# Fitting a nanobody to a prolyl dihydroxylase domain

How can a binder cover a greasy patch while satisfying the charges and backbone groups around it? That is the problem posed by this site on a prolyl 3,4-dihydroxylase TPA1/OFD1 N-terminal domain-containing protein from Gammaproteobacteria. Its nonpolar side chains benefit from burial, while its glutamates and exposed strand edge need partners to replace any water they lose. Every structure and binding outcome here comes from computation rather than experiment.

Target sequence: MFPNLNDIDFKDEPYKFFSSSPNTDDKTISTWLDWFENQAPWRLVETDFYEQHEFSLLNMDLPECVSILAHEDTLNHVKSKVEELFNVRLSSNLEVIAHKLVKGQTIRIHNDFLNINDRETHRVLLQLNRNFDESNGGFLMIFKGKEPEDLVEIIEPISGSVQGFEISSESHHAVSTIHSGERYTVVYSFREIVND

Starting nanobody: EVQLVESGGGVVQPGGSLRLSCAASGFTFSIAGWYWYRQAAGIERELIASIFPGGDTYYVDSVKGRFTISRDNSENTMYLQMNSLRAEDTGLYYCAAKEAIGSGRYSLSDYYWGQGTLVTVSS

Predicted starting complex, target first:
Amino acid sequence: MFPNLNDIDFKDEPYKFFSSSPNTDDKTISTWLDWFENQAPWRLVETDFYEQHEFSLLNMDLPECVSILAHEDTLNHVKSKVEELFNVRLSSNLEVIAHKLVKGQTIRIHNDFLNINDRETHRVLLQLNRNFDESNGGFLMIFKGKEPEDLVEIIEPISGSVQGFEISSESHHAVSTIHSGERYTVVYSFREIVND
Amino acid sequence: EVQLVESGGGVVQPGGSLRLSCAASGFTFSIAGWYWYRQAAGIERELIASIFPGGDTYYVDSVKGRFTISRDNSENTMYLQMNSLRAEDTGLYYCAAKEAIGSGRYSLSDYYWGQGTLVTVSS
């Protein structure tokens, strides 16, 4: 079942975070990347801590070659796995956004936390990158606080690998600067159902 | 035995430049985070610059634009280029490093520390 989330490395510290080894074949990855590189409708987005290209996979008719990324079965599978791993209940209100970072772009230390009732509470990242080499940059960096010295984990964005984490006031992370190539990520965003 | 050895400290006039080096040896794994700390007499060490995998850098405001941290992974060495030096830059400069443990997903060690190199900015 896509994505295959059977080999999970889950930690509670510095905040609840999991990673999964890549297990999607190279031909499938190349098919997805060919579409992202040549046909996807990228739109530049700028915020206080990043500049990147984005588009929603849910607000368009996806061609068959990439439709699995946002297929109902995929969404239900990821949702159920997050519910199991984090012991939470998630709303059916979700987003699937593709991200592209190009040379010179970065995402500085931040936590994504919004103090509102209908906030994003959990995020899952599917990494899609051609022939990753550490000289490309684009590392996912995990921090125990908001300062550079708080760096505690580094994750290579190897194609087909999956990371997921809770979003809270403590969920500090960054993406290191892209030095060469392009960094593609499909982001699944979930919202916890808050009971009284 | 893990070692970090600083060099390049010395006496320089205000407005001058120095280049500090930190050579690492004895590490089992790659170094992920490199850090320069500074300690003036009678105060605690302060982080002044850091460099991470992929070359991302961070600086405190008092040195930003004047100091440049860099790394040479093939030589397992970090550098601090210090320009436009001021009297308040006087102090003992320490390098520190964190080891990246694992593969694909790396956990960073606690700090390893050098012994320090003295920088004196005086006329």

Residues are numbered sequentially along each chain, not by an antibody scheme. Each mutant is compared with the parent, meaning the best design so far.

## The binding loops at the strand edge and nonpolar patch

The first mutation is Gly104 to Tyr in the binder's CDR3, where glycine makes a backbone hydrogen bond with target Glu156. Predicted affinity stands level with the parent's. Tyrosine keeps that bond, adds one to target Ser21 and lies against Glu156 and Ile158. Extra contacts need not bring a net benefit, and glycine stays.

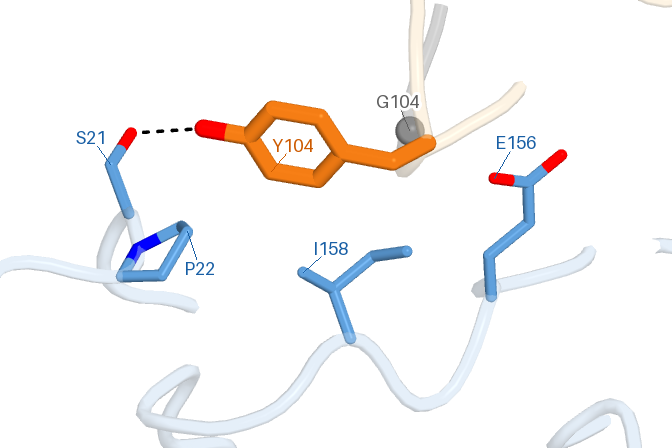
Gly104 to Tyr, with the old residue gray, the new one orange, and target Ser21, Pro22, Glu156 and Ile158 blue. These views use one predicted model apiece and draw its polar contacts as dashes; some don't hold up in repeat predictions, and the text doesn't count them.

In CDR1, Tyr35 to Lys replaces a ring that rests against target Glu149. The mutation is predicted to weaken binding. The mutant cannot be placed reliably, so its contacts are unknown, but a flexible lysine may be a poor substitute for a broad ring, even beside an acid.

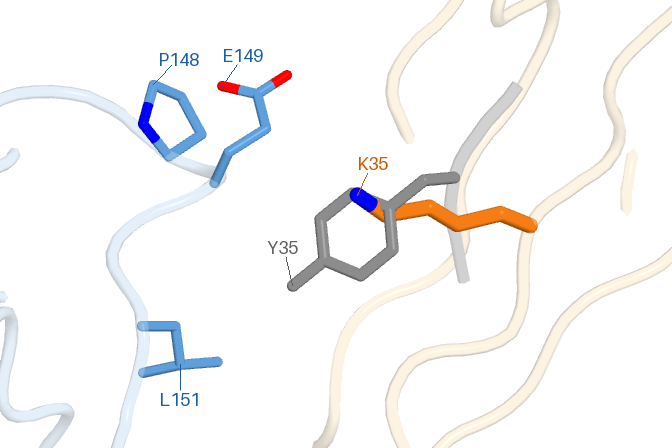
Tyr35 to Lys, with target Pro148, Glu149 and Leu151.

Arg105 to Asn shortens a CDR3 side chain that forms salt bridges with target Asp9 and Glu153, hydrogen-bonds to Ser19 and the Asp9 backbone, and lies along Lys11, Phe17 and Ile155. The result is a predicted affinity loss. Asparagine keeps only the Ser19 bond and Ile155 contact. Binder Ser107 gains a bond to target Glu153, apparently too little to replace arginine's reach and charge.

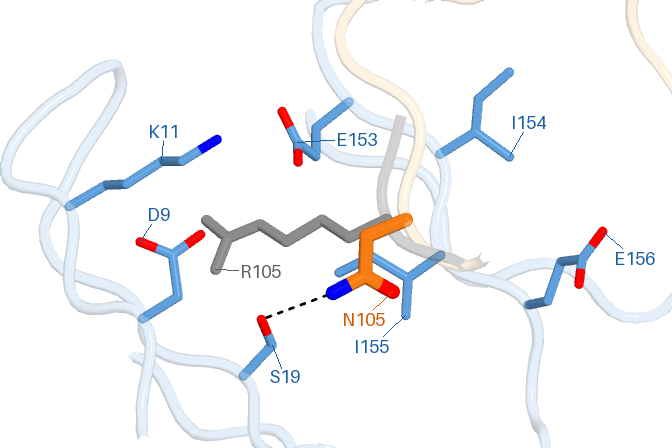
Arg105 to Asn, with target Asp9, Lys11, Ser19, Glu153 and Ile155.

Tyr58 to Phe removes the hydroxyl from a CDR2 ring that sits against target Pro148. Modelled affinity matches that of the parent, which is retained. Phenylalanine makes the same contact, suggesting that the ring matters more than its hydroxyl.

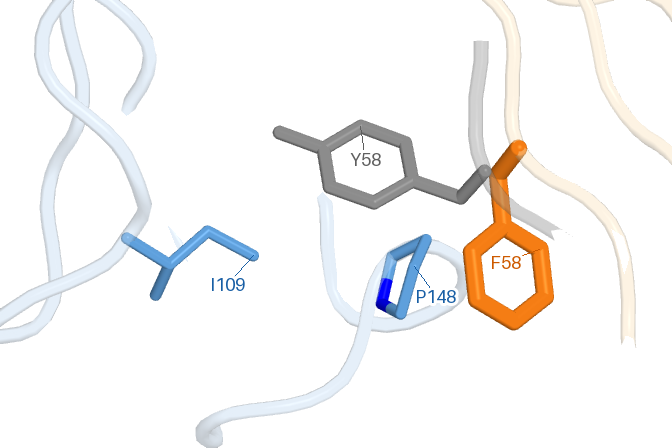
Tyr58 to Phe, beside target Ile109 and Pro148.

Ser50 to Arg enlarges a CDR2 residue that only grazes target Pro148. The calculations predict much weaker binding, and no dependable arrangement of the complex emerges. A long, charged side chain is probably hard to accommodate beside this nonpolar surface.

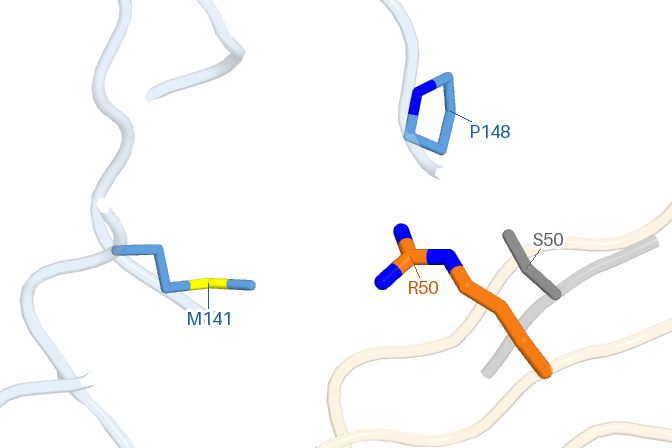
Ser50 to Arg, with target Met141 and Pro148.

One mutant combines Asp56 to Tyr, Arg105 to Gln and Tyr106 to Trp. In the parent, Asp56 touches target Ser176 and hydrogen-bonds to Thr177, Arg105 makes its salt bridges, and Tyr106 lies against and bonds to target Ile154 and Glu156. Predicted affinity is about even, so the parent stays.

Tyr56 trades the Thr177 bonds for contact with target Met141, Gln105 loses the salt bridges, and Trp106 keeps its backbone bond while reaching target Glu134 and Phe139. Added aromatic packing may offset the polar losses, but the individual effects cannot be separated.

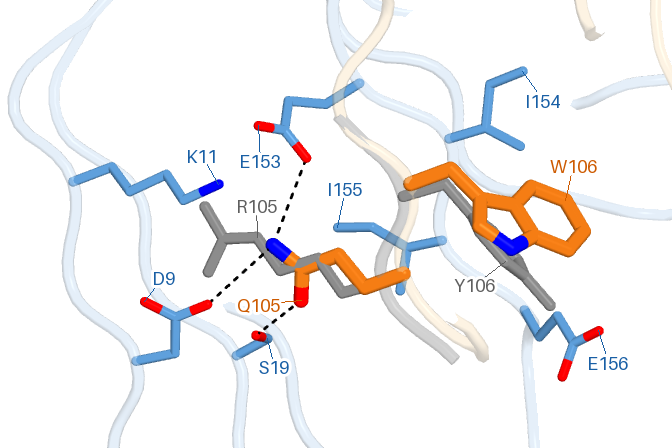
Arg105 to Gln and Tyr106 to Trp, with target Asp9, Lys11, Ser19 and Glu153 through Glu156.

Gly55 to Leu, Lys98 to Trp and Tyr106 to Val also come together. Gly55 skims target His179, Lys98 hydrogen-bonds to the backbone of target Glu149 and Leu151, and Tyr106 covers target Ile154 and Glu156. Computed affinity stands far below the parent's, with no trustworthy placement. Crowding or lost hydrogen bonds could be responsible, and no single mutation can be blamed.

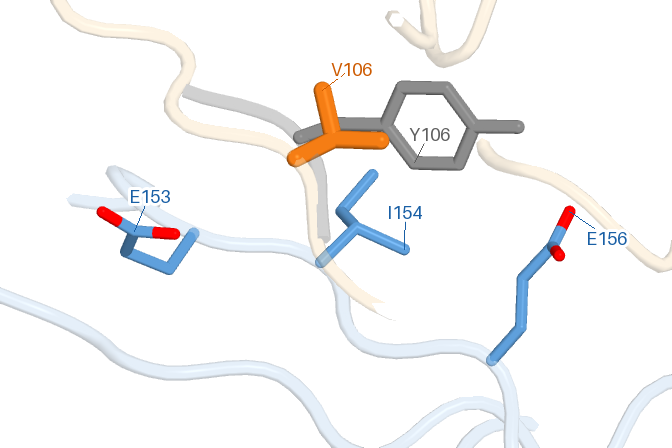
Tyr106 to Val, with target Glu153, Ile154 and Glu156.

Ser50 to Asp puts a short acid where serine lightly meets target Pro148. This is predicted to weaken binding greatly, and the mutant's position is uncertain. Target Glu149 might repel aspartate, but since arginine also fares badly, a simpler inference is that either charge is costly to bury here.

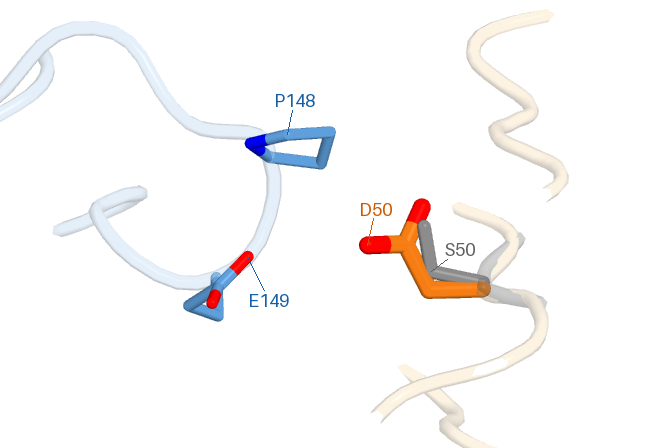
Ser50 to Asp, laid onto the parent's pose, with target Pro148 and Glu149.

Ser107 to Arg replaces a CDR3 residue that hydrogen-bonds to target Lys11. The mutant shows a predicted affinity gain and becomes the parent. Arginine only brushes target Val152 and Glu153, so direct contacts do not explain the result. Longer-range attraction to this acidic stretch is one possibility.

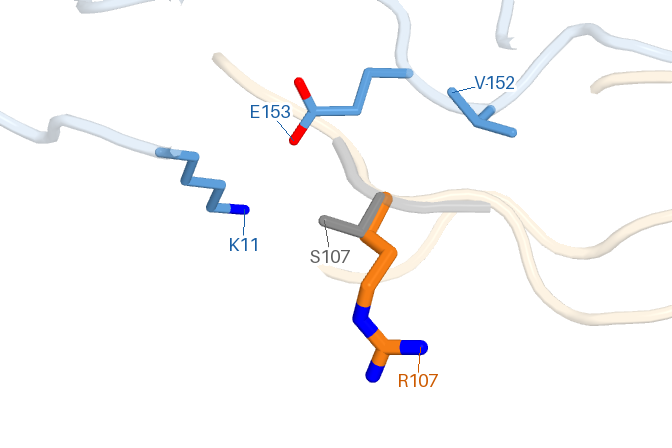
Ser107 to Arg, with target Lys11, Val152 and Glu153.

## CDR2 between the polar rim and the nonpolar patch

With Arg107 in place, Asp56 to Thr changes the residue that touches target Ser176 and bonds to both the side chain and backbone of Thr177. Expected affinity falls below the parent's. Threonine preserves those hydrogen bonds but packs less closely. Its branched shape may fit awkwardly, though the contacts do not settle the cause.

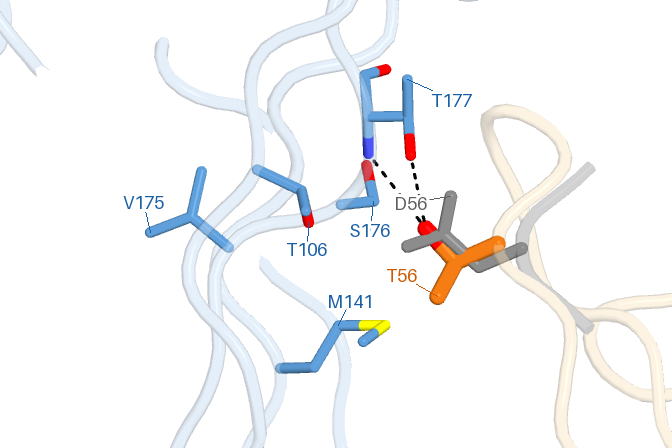
Asp56 to Thr, with target Thr106, Met141, Ser176 and Thr177.

Asp56 to Gln offers the same target residues, Ser176 and Thr177, a longer, neutral side chain. It is predicted to weaken binding. Glutamine retains the Thr177 bonds, adds one to target Thr106 and touches Met141 and Ser176. These contacts do not account for the loss, which may reflect the cost of holding a more flexible chain still.

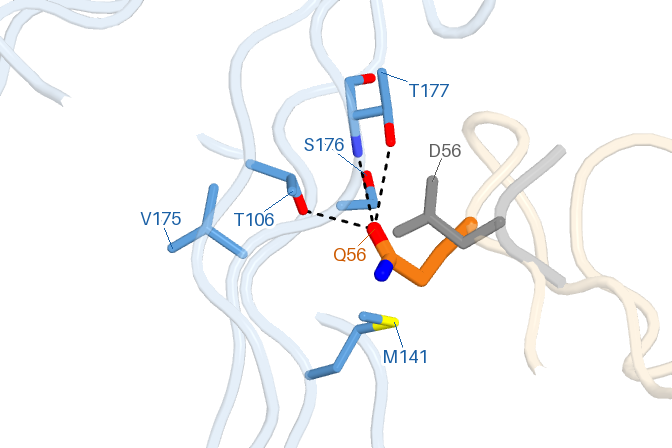
Asp56 to Gln, with target Thr106, Met141, Ser176 and Thr177.

Phe52 to Leu puts a smaller hydrophobic group in place of a ring that, in this parent, contacts target Pro148 and Leu151. The predicted gain is large, and Leu52 is carried forward with Arg107.

Leucine keeps both partners and also reaches target Met141 and Phe143. Its neighbours adjust: binder Pro53 shifts from target Phe139 to Leu151, binder Ile31 meets target Glu134, and binder Lys98 gives up its bond to Leu151. A compact, branched side chain probably nests in this patch better than a flat ring, showing how a smaller residue can reach more partners.

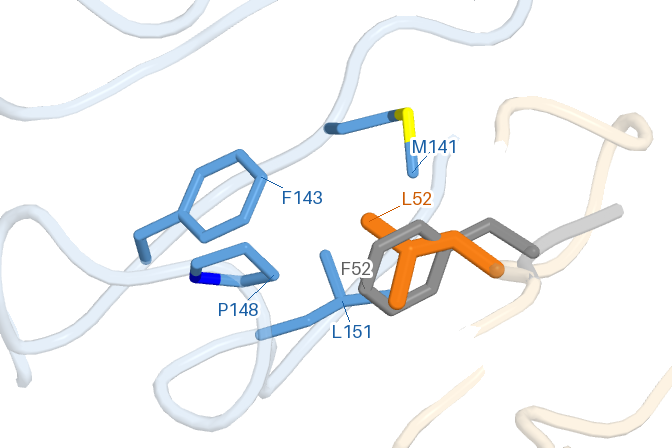
Phe52 to Leu, among target Met141, Phe143, Pro148 and Leu151.

## Along the target strand and its neighbouring helix

Leu108 to Asn puts a polar group of similar size where CDR3 lies against target Leu151, Val152 and Glu153 and pairs with the Val152 backbone. Predicted affinity stands far below the parent's. Asparagine holds no lasting contact, binder Gly104 loses its bond to target Glu156, and binder Arg105 slips from target Phe17 and the Asp9 backbone. Leucine thus seems to anchor this whole stretch of loop.

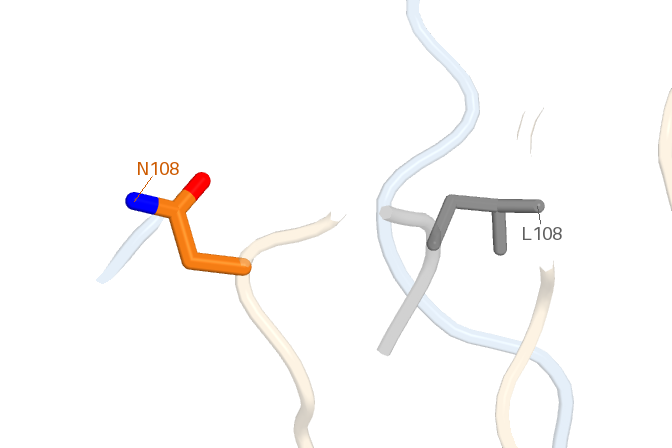
Leu108 to Asn, with the parent laid onto the new pose and no target residue near enough to draw.

Tyr58 to Arg replaces a ring that now touches target Ile109 as well as Pro148. Binding is predicted to weaken sharply. Arginine retains only Pro148. Since phenylalanine is tolerated in the starting design, this position probably favors an aromatic face, and nearby target Arg108 may also disfavor a positive charge.

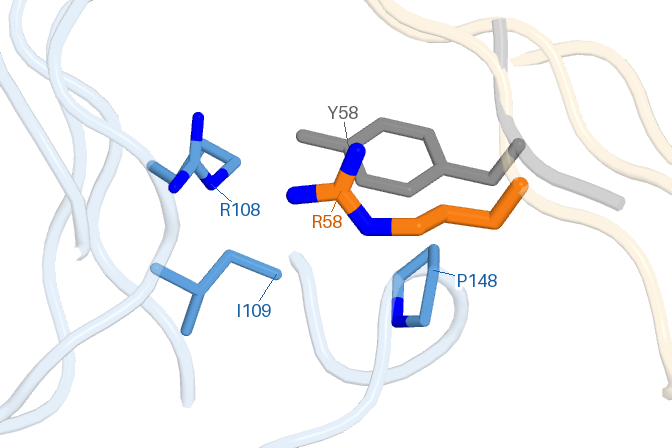
Tyr58 to Arg, with target Arg108, Ile109 and Pro148.

Gly104 to Asn adds a small amide where the binder's backbone pairs with target Glu156. The prediction is parity, and glycine remains. The backbone bond persists, as it does with tyrosine, suggesting that this position contributes mainly through its main chain.

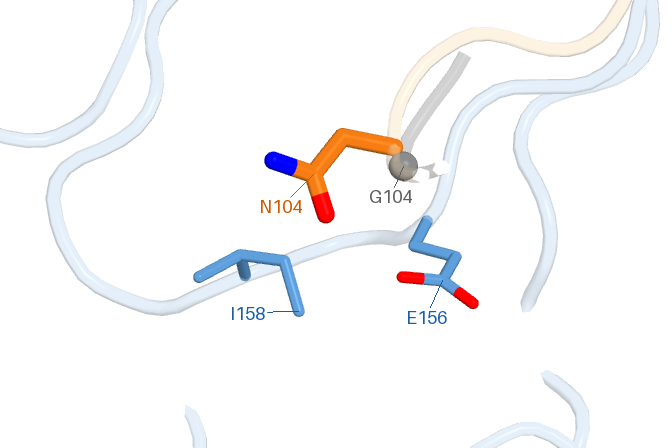
Gly104 to Asn, beside target Glu156 and Ile158.

## The interface margins and adjoining loops

Trp34 to Met in CDR1 is combined with Ile101 to Arg and Tyr111 to Ala in CDR3. Neither Trp34 nor Ile101 consistently touches the target, and Tyr111 has only glancing contact with target Glu149. Modelled affinity stands above the parent's, and all three mutations are kept.

None of the new residues makes sustained target contact. However, binder Tyr35 and Ser50 now settle against target Pro148, and Tyr35 hydrogen-bonds to its backbone. The benefit may come indirectly from how the loops sit, and it cannot be assigned to any one mutation.

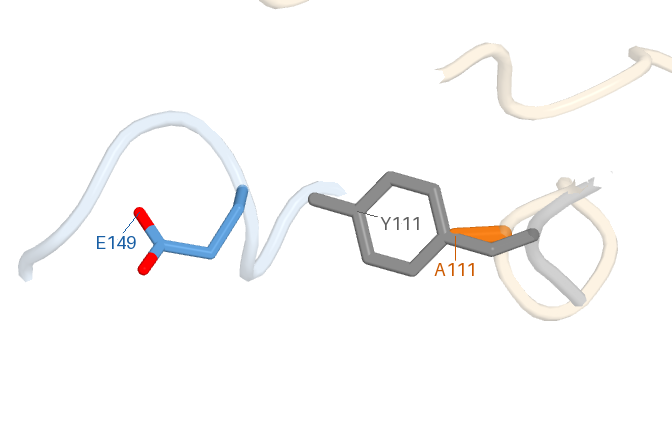
Tyr111 to Ala, with target Glu149.

Asp56 to Ser trims a residue that in this parent bonds to target Thr106 and Thr177 and touches Ser176. Binding is predicted to be essentially unchanged, so aspartate stays. Serine keeps only the Thr177 bonds. Negative charge therefore appears dispensable, and shape may be what separates serine from threonine and glutamine, although those comparisons use a different parent.

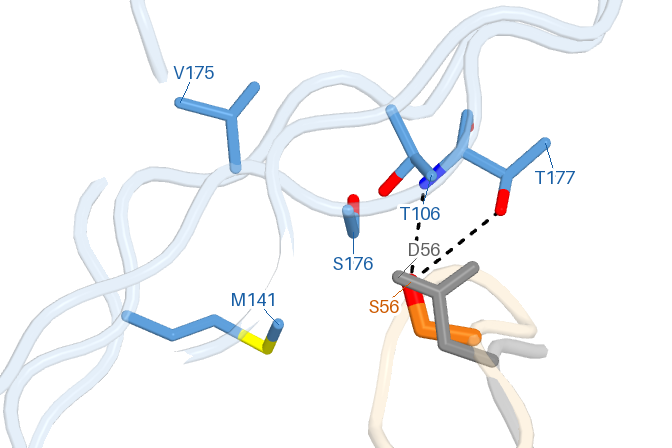
Asp56 to Ser, with target Thr106, Met141, Ser176 and Thr177.

Ser50 to Phe, Gly104 to His and Arg105 to Asn together alter the contact with target Pro148, the backbone pairing with Glu156 and the salt bridges to Asp9 and Glu153. The outcome is a predicted affinity loss. The nanobody sits differently, with Phe50 against target Pro148 and Leu151, while His104 and Asn105 have no stable partners. Asn105 is unfavorable alone in the starting design and plausibly contributes, but the changed pose obscures each mutation's share.

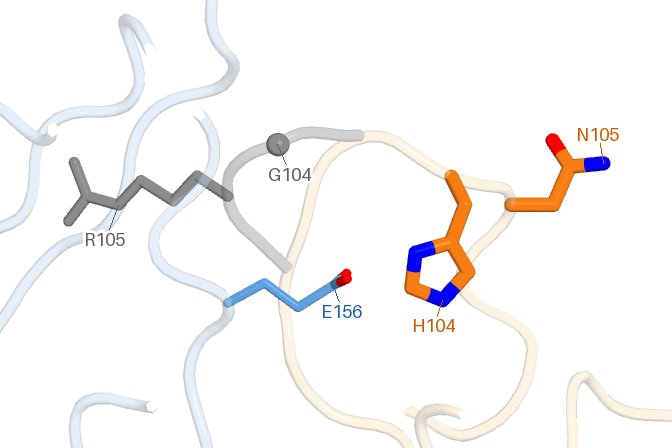
Arg105 to Asn and Gly104 to His near target Glu156, with the parent laid onto the new pose.

## The whole interface

The best design carries Trp34 to Met, Phe52 to Leu, Ile101 to Arg, Ser107 to Arg and Tyr111 to Ala. Its predicted binding is far stronger than that of the start, and its interface is modelled with confidence. In this complex, Arg107 forms a salt bridge with target Glu153, despite lying near the like charge of target Lys11.

Final nanobody: EVQLVESGGGVVQPGGSLRLSCAASGFTFSIAGMYWYRQAAGIERELIASILPGGDTYYVDSVKGRFTISRDNSENTMYLQMNSLRAEDTGLYYCAAKEARGSGRYRLSDAYWGQGTLVTVSS

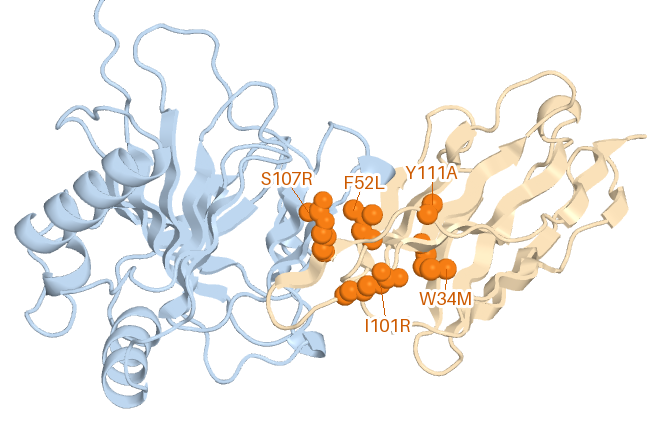
The final complex, with the target pale blue, the binder pale orange and side chains that differ from the start as orange spheres.

The predictions favor a binder that pairs its CDR3 backbone with target Val152, Ile154 and Glu156, through positions 108, 106 and 104 respectively. Hydrophobic leucine at 108 appears to secure that pairing, while position 104 accepts glycine, tyrosine or asparagine. Arginines at 105 and 107 suit the neighbouring target acids, Asp9 and Glu153.

Over the target patch of Met141, Phe143, Pro148 and Leu151, the favored binder has leucine at 52, flanked by an aromatic ring at 58, tyrosine at 35 and a small, neutral serine at 50. At the polar rim, aspartate or serine at 56 supplies hydrogen bonds to target Thr177.

The predictions argue against charge at binder position 50, lysine or arginine in place of the rings at 35 and 58 respectively, asparagine at 105 or 108, and threonine or glutamine at 56. They favor well-fitted nonpolar side chains over the patch, with positive charge placed where CDR3 meets the target's acids.